# Changing an antibody Fv against sporulation initiation phosphotransferase F

Target, sporulation initiation phosphotransferase F from Bacilli: MKKILIVDDQAGIRLLLNEVFKKAGYETYLAANGLEAIRFLENIIMDCMLLDMRIPGANGIQILKHLQKLGQKMPIIMMTAYGEQDLLDQAKELGATHYFTKPFDIKELQNTVNNLLED

Starting Fv, with heavy chain (HC) and light chain (LC) each numbered sequentially: VH: QVQLVQSGAEVKKPGASVKVSCKASGYTFTNYAINWMRQAPGQGLEWMGWIFPGYNYPTYADKFQGRVTFTLDTSISTAYMELSRLRSDDTAVYYCARGNFDDPGSTMWFDIWGQGTLVTVSS VL: DVVMTQSPLSLPVTLGQPASISCRSSQSLLNNFGVTALHWYLQKPGQSPQLLIYLVSNRFSGVPDRFSGSGSGTDFTLKISRVEAEDVGVYYCMQTLEVPYTFGQGTKLEIK

A model of the two together, with the target as the first chain:
């Protein structure tokens, strides 16, 4: 079962995405802040990460840098807000390849993850 | 103080639509879910669905899929439930409730409820 | 759908005596995160429901300590150690493990 780490400080979004991806057959992990996300990444090899750009603790860029130090490679989908272009450019340099601007289309996100992780 | 205040009672004919409002105050509207329930006269509670403010992805119970629509106006901290093609068995008190979440966001419970809105559907 | 079954449906109690309400789910309410998604509500006469207990055993703010919840898996219990006149109403258990979220039928507590 493919493992997805969902990192977002809004519990309602975590619950929504958890339900969507659990129903799609994924094993989901939920982090509300950067410290929780880093702890997951240090202990579990994830197949994909959905990463909010701005979260309490370590921001999205700091998490990406930490992932590089761990030597782990996985598809990373950034969840961004309006006006975050400078952070988005940094995320691209750190290996993030897909981006969704909040509020985003849940079905498009699901299709993107499904395609990235292949049956 | 945290509260949800709903719009007033409505009397409708079969085939019409009704839109119930639920105005939130005393908390950050975008941090909590809004759930909708109904209760037919003398009967128990029935969950209709939920929506999280700021996202355009409501979850509807299958029973109501195609007849119910949840919308939001975050500028006035207000949620709306619209039920179309009303039938006499849609007569009920309709409630909104604030959904609070556990720490990981794996589930929710309803900690604050609106006062209810009676919708009567009669010919 | 997860079916929630309460017993008894009618509960006459003498003031000051204990009361116990059972709730059974058609499947375990334990989710993959180790959280059991079972909650209890009270609807007093003429009022909207109010939260009593969330996640099996946690009392909501302002709920008297004579109320307690317990259980696991599929079997849950709400207890009132000493019933007071203000406890009259209909008690509902609810699961939030799976959509659609479902309530028990309700237990009407009355003073006899």
């Amino acid at each position: 079962m493919k493992k997805i780490l969902i990192v977002d400080d809004q519990a309602g979004i975590r619950l929504l995405l958890n339900e969507v991806f659990k129903k799609a057959g994924y094993e989901t992990y939920l982090a509300a802040n950067g410290l929780e996300a880093i702890r997951f990444l240090e202990n579990i090899i994830m197949d994909c990460m959905l990463l909010d750009m701005r979260i309490p603790g370590a921001n999205g860029i700091q998490i990406l840098k930490h992932l590089q130090k761990l030597g782990q490679k996985m598809p990373i989908i950034m969840m961004t807000a309006y006006g975050e272009q400078d952070l988005l450019d940094q995320a691209k340099e750190l290996g993030a390849t897909h981006y969704f601007t909040k509020p985003f289309d849940i079905k498009e996100l699901q299709n993107t993850v499904n395609n990235l992780l292949e049956d | 103080q945290v509260q949800l205040v709903q719009s007033g009672a409505e009397v409708k004919k079969p085939g019409a639509s009704v839109k119930v409002s639920c105005k939130a105050s005393g908390y950050t509207f975008t941090n909590y879910a809004i759930n909708w329930m109904r209760q037919a006269p003398g009967q128990g509670l029935e969950w209709m669905g939920w929506i999280f403010p700021g996202y355009n992805y409501p979850t509807y119970a299958d029973k109501f899929q195609g007849r119910v629509t949840f919308t939001l106006d975050t500028s006035i901290s207000t949620a709306y439930m619209e039920l179309s093609r009303l039938r006499s068995d849609d007569t009920a008190v309709y409630y909104c409730a604030r959904g609070n979440f556990d720490d990981p966001g794996s589930t929710m419970w309803f900690d604050i409820w609106g006062q209810g809105t009676l919708v009567t559907v009669s010919s | 759908d997860v079916v929630m079954t309460q017993s008894p449906l009618s509960l006459p109690v003498t003031l000051g005596q204990p009361a116990s309400i059972s709730c059974r789910s058609s499947q375990s309410l334990l989710n993959n995160f180790g959280v059991t998604a079972l909650h209890w509500y009270l609807q007093k006469p003429g009022q909207s429901p109010q939260l009593l207990i969330y996640l099996v055993s946690n009392r909501f703010s302002g709920v008297p300590d004579r109320f307690s919840g317990s259980g696991s898996g599929t079997d849950f219990t709400l207890k009132i150690s000493r019933v007071e006149a203000e406890d009259v109403g209909v008690y509902y258990c609810m699961q939030t493990l799976e959509v659609p979220y479902t309530f028990g039928q309700g237990t009407k507590l009355e003073i006899k």

The structures here are computed, so every effect on binding is a prediction rather than a measurement.

## HC F101->G

HC F101, in CDR-H3, rests against target A11, G12 and L15. What happens when glycine replaces it?

Result: The variant scores far below the starting design, which remains the running best. No reliable binding pose emerges. The ring probably anchors the loop on this helix, and glycine both removes that surface and loosens the backbone.

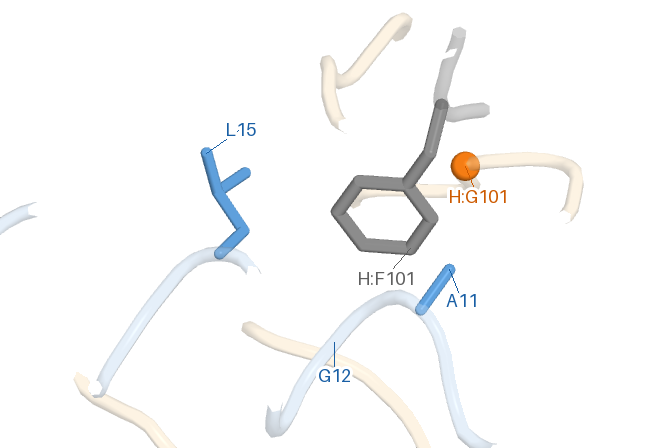
HC F101->G beside target A11, G12 and L15, with old side chains in gray, new ones in orange and target residues in blue. In every panel, a dashed line is a polar contact in that particular model; the discussion ignores those that don't recur across predictions.

## HC F52->M

In CDR-H2, HC F52 lies against target G12 and I13. How does flexible methionine compare?

Result: It scores about level with the running best and is not kept. Methionine still covers G12 but gives up I13, suggesting that an aromatic ring is optional here.

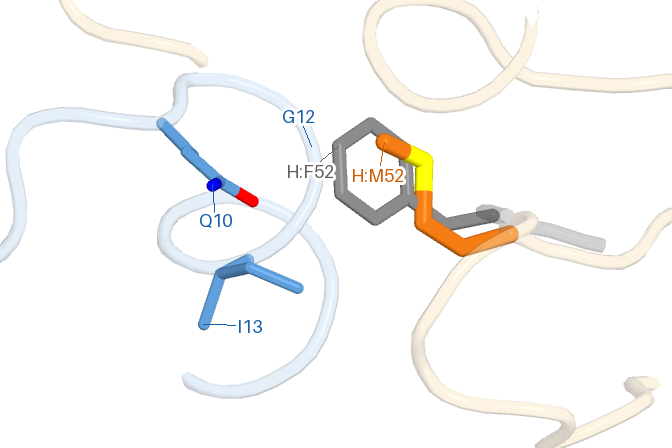
HC F52->M with target Q10, G12 and I13.

## HC S106->V

HC S106, in CDR-H3, only grazes target L15, N18 and L30. What does a branched, nonpolar side chain do here?

Result: The variant roughly ties the running best, so serine stays. Valine fits more closely against all three residues, yet the added contact brings no clear predicted benefit.

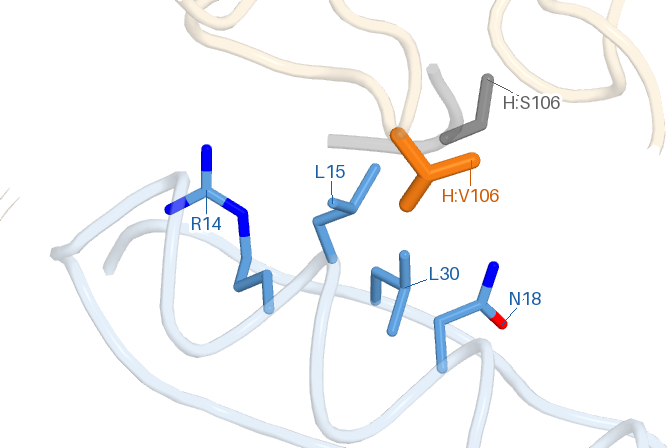
HC S106->V among target R14, L15, N18 and L30.

## HC P104->S

The backbone of HC P104, in CDR-H3, hydrogen-bonds to target R14. How does the design respond to serine?

Result: This variant scores above the running best and takes its place. The backbone bond persists, so the contacts do not explain the gain. Perhaps the loop settles more easily without proline's constraint.

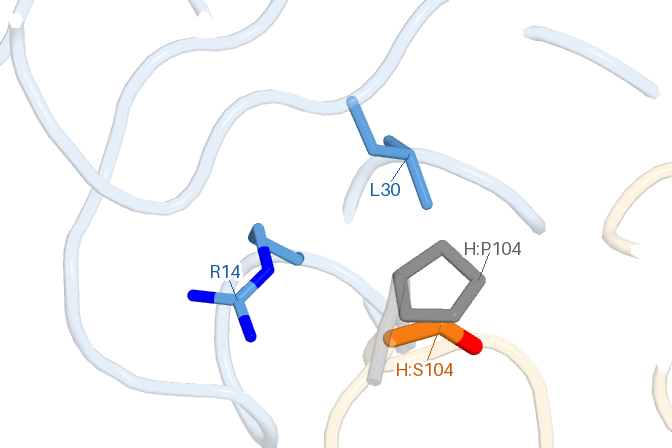
HC P104->S near target R14 and L30.

## HC D103->Y + HC M108->K

Within CDR-H3, HC D103 bonds to target R14 through its backbone, while HC M108 leans on target L15. What follows from putting tyrosine and lysine in their places?

Result: Together they score far below the running best and are dropped. Both contacts survive, and LC Y101 gains a hydrogen bond to target E19. Placing lysine's charge against nonpolar L15 may be costly, but the two changes' effects cannot be separated.

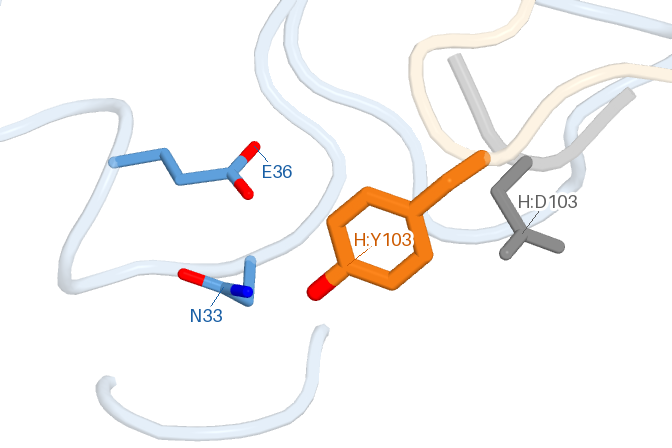
HC D103->Y with target N33 and E36.

## LC N32->Q + LC F33->M

In CDR-L1, LC N32 has no lasting contact with the target, and LC F33 sits against target N18 and L30. How do a longer amide and a methionine fare?

Result: Scoring above the running best, the pair is carried forward. Glutamine brushes target T28, methionine meets target L30 and F40, and LC Y101 gains a hydrogen bond to target E19. Extra reach and flexibility may improve the fit, though neither change can be credited alone.

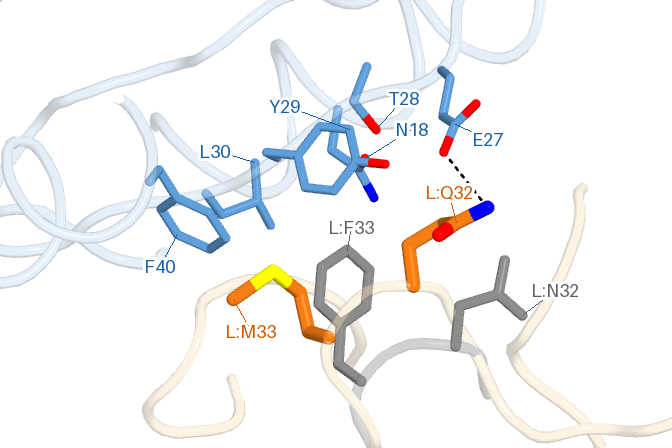
LC N32->Q + LC F33->M with target residues including N18, T28, L30 and F40.

## HC T107->N

HC T107, in CDR-H3, makes only glancing contact with target L15. Does switching to asparagine matter?

Result: The variant scores below the running best, and threonine stays. Asparagine touches L15 just as lightly, but HC F52 loses target I13 and LC Y101 loses its bond to target E19. Threonine's branched side chain may support a loop shape that positions other residues.

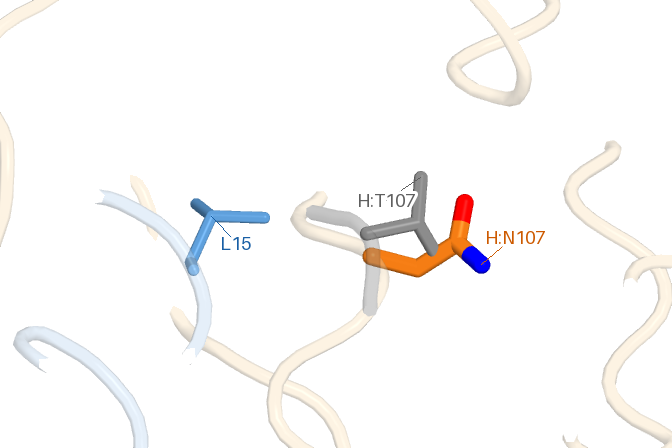
HC T107->N beside target L15.

## HC G54->A

HC G54, in CDR-H2, just skims target P103. What is the effect of adding a methyl group?

Result: Alanine scores above the running best and is kept. Its own contact remains faint, but HC F52 now reaches target L16, and framework residue HC D62 forms a salt bridge with target K23. The benefit is probably indirect, perhaps through a steadier CDR-H2.

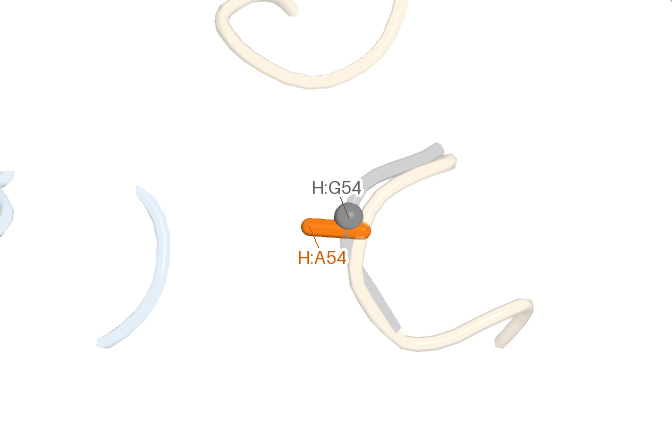
HC G54->A, with no target residue close enough to be drawn.

## HC G105->W

HC G105, in CDR-H3, shares a backbone-to-backbone hydrogen bond with target L15. What happens when the smallest residue becomes the largest?

Result: Tryptophan scores far below the running best and is discarded. It lies against target Q10 and A11, hydrogen-bonds to the backbone of target D9, and bonds to target R14 through its own backbone. However, HC W50 loses its contact with target L16 and its bond to target E19, while HC D103 loses its bond to R14. The bulky ring seems to make its contacts by displacing more valuable ones.

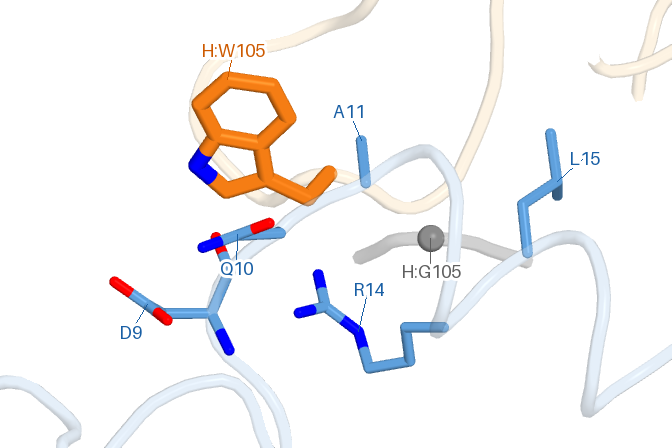
HC G105->W with target D9, Q10, A11, R14 and L15.

## HC D103->Q

HC D103 still holds target R14 by a backbone hydrogen bond. How does neutral glutamine compare at this CDR-H3 position?

Result: The variant scores about even with the running best, so aspartate stays. Glutamine makes the same backbone bond, suggesting that the negative charge is dispensable.

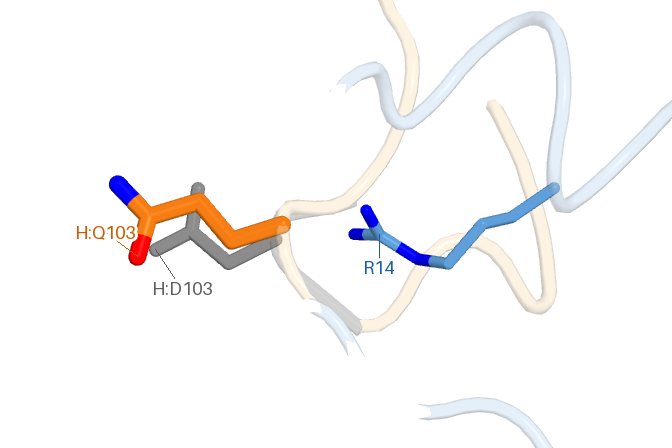
HC D103->Q beside target R14.

## HC D102->S

HC D102, in CDR-H3, lightly touches target A11. What does a smaller, uncharged serine do?

Result: It scores above the running best and is adopted. Serine only grazes target A11 and R14, but contacts shift elsewhere. The HC G105 backbone trades its bond to target L15 for one to R14, which HC S104 releases. LC Q32 gives up a bond to target N18, settles against target Y29 and bonds to the backbone of target L30. The gain may come from this reseating of both loops.

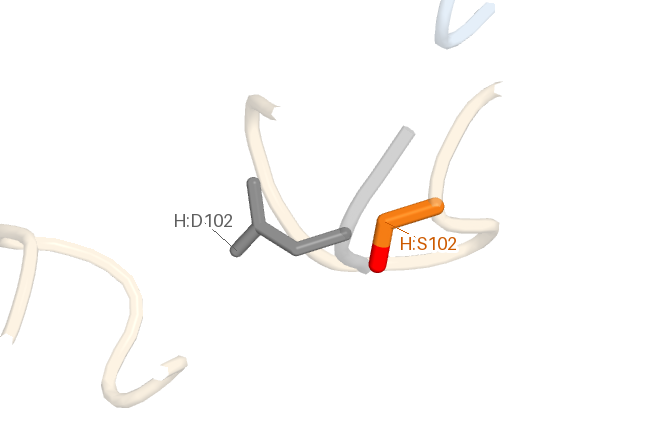
HC D102->S, with no target residue near enough to appear.

## LC M33->R

LC M33, in CDR-L1, now nestles against target R14 and L30. How does a positive charge fare there?

Result: Arginine scores far below the running best, so methionine remains. It forms a salt bridge with target E36 but also sits close to positively charged R14, and HC G105 loses its bond to that residue. Repulsion and lost packing likely outweigh the new bridge.

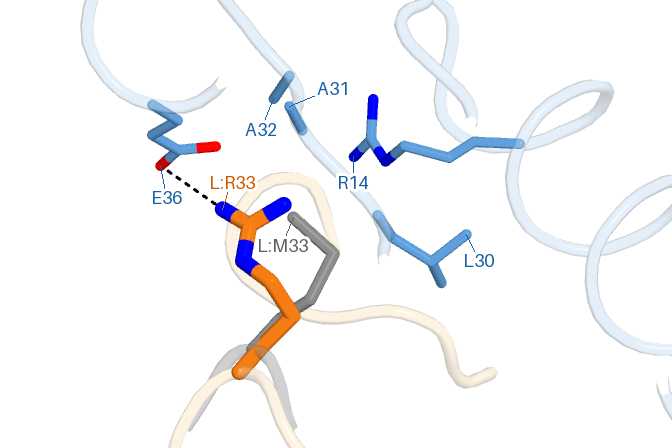
LC M33->R with target R14, L30, A31, A32 and E36.

## HC F52->L

HC F52, in CDR-H2, now covers target G12, I13 and L16. What happens with leucine instead?

Result: The two score about the same, and the running best keeps phenylalanine. Leucine reaches the same residues, although LC M33 slips off target R14. As with methionine here, nonpolar bulk appears sufficient.

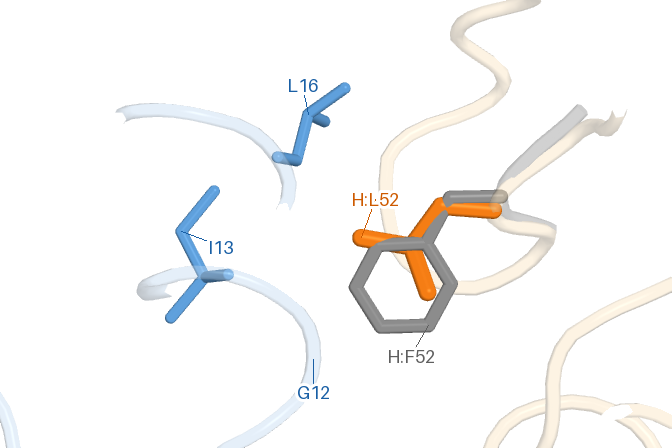
HC F52->L with target G12, I13 and L16.

## HC F101->Q

The ring of HC F101, in CDR-H3, still spans target A11, G12 and L15. How does polar glutamine compare?

Result: The variant scores far below the running best and is set aside. Glutamine keeps A11 and hydrogen-bonds to the G12 backbone but loses L15. HC Y55 gains contact with target L16, while HC W50 loses its bond to target E19, HC F52 leaves target I13 and LC Q32 leaves target Y29. Together with the glycine variant, this suggests that the position needs a large nonpolar surface.

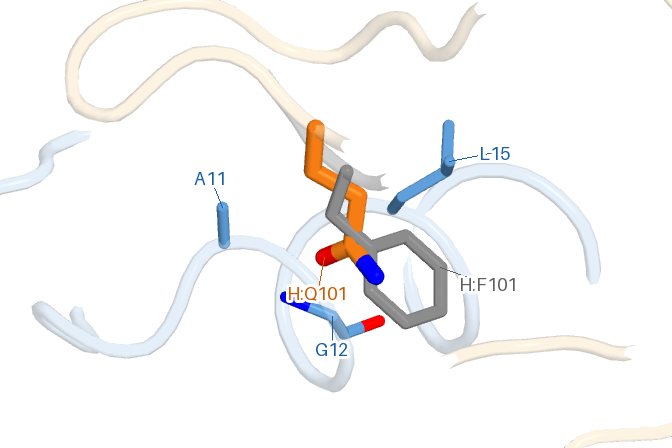
HC F101->Q with target A11, G12 and L15.

## What this target wants from a binder

The overall best design carries HC G54->A + HC D102->S + HC P104->S + LC N32->Q + LC F33->M. It scores far above the start, and its interface is predicted with confidence.

Its sequence: VH: QVQLVQSGAEVKKPGASVKVSCKASGYTFTNYAINWMRQAPGQGLEWMGWIFPAYNYPTYADKFQGRVTFTLDTSISTAYMELSRLRSDDTAVYYCARGNFSDSGSTMWFDIWGQGTLVTVSS VL: DVVMTQSPLSLPVTLGQPASISCRSSQSLLNQMGVTALHWYLQKPGQSPQLLIYLVSNRFSGVPDRFSGSGSGTDFTLKISRVEAEDVGVYYCMQTLEVPYTFGQGTKLEIK

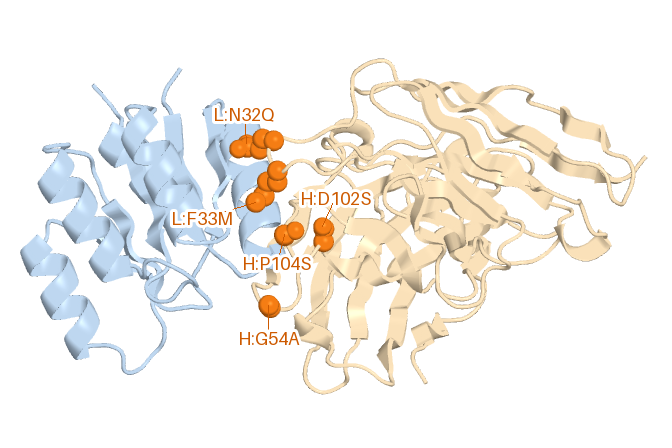
The whole final complex, with the target pale blue, the binder pale orange and side chains that differ from the start as orange spheres.

The predictions favor nonpolar cover over the target helix from A11 to V20. HC F101 and HC M108 meet target L15, while HC W50, F52 and Y57 surround target L16, and HC Y55 extends to target P103, F104 and I106. Phenylalanine is strongly preferred to glycine or glutamine at HC 101, whereas HC 52 also accepts leucine or methionine.

Polar contacts border this modelled core. HC W50 and LC Y101 hydrogen-bond to target E19, and acidic HC D62 and LC E98 pair with target K23 and K22, respectively. Target R14 is held by the backbone of HC D103 and G105, so loop shape there may matter more than charge. Small residues are favored in the loops: serine at HC 102 and 104, glycine at HC 105, threonine at HC 107 and alanine at HC 54. Along target strand T28 to L30, the preferred pair is LC Q32 with LC M33.

The predictions disfavor losing the HC F101 ring, crowding HC 105 with tryptophan, placing a positive charge at LC 33 beside target R14, and combining HC Y103 with HC K108.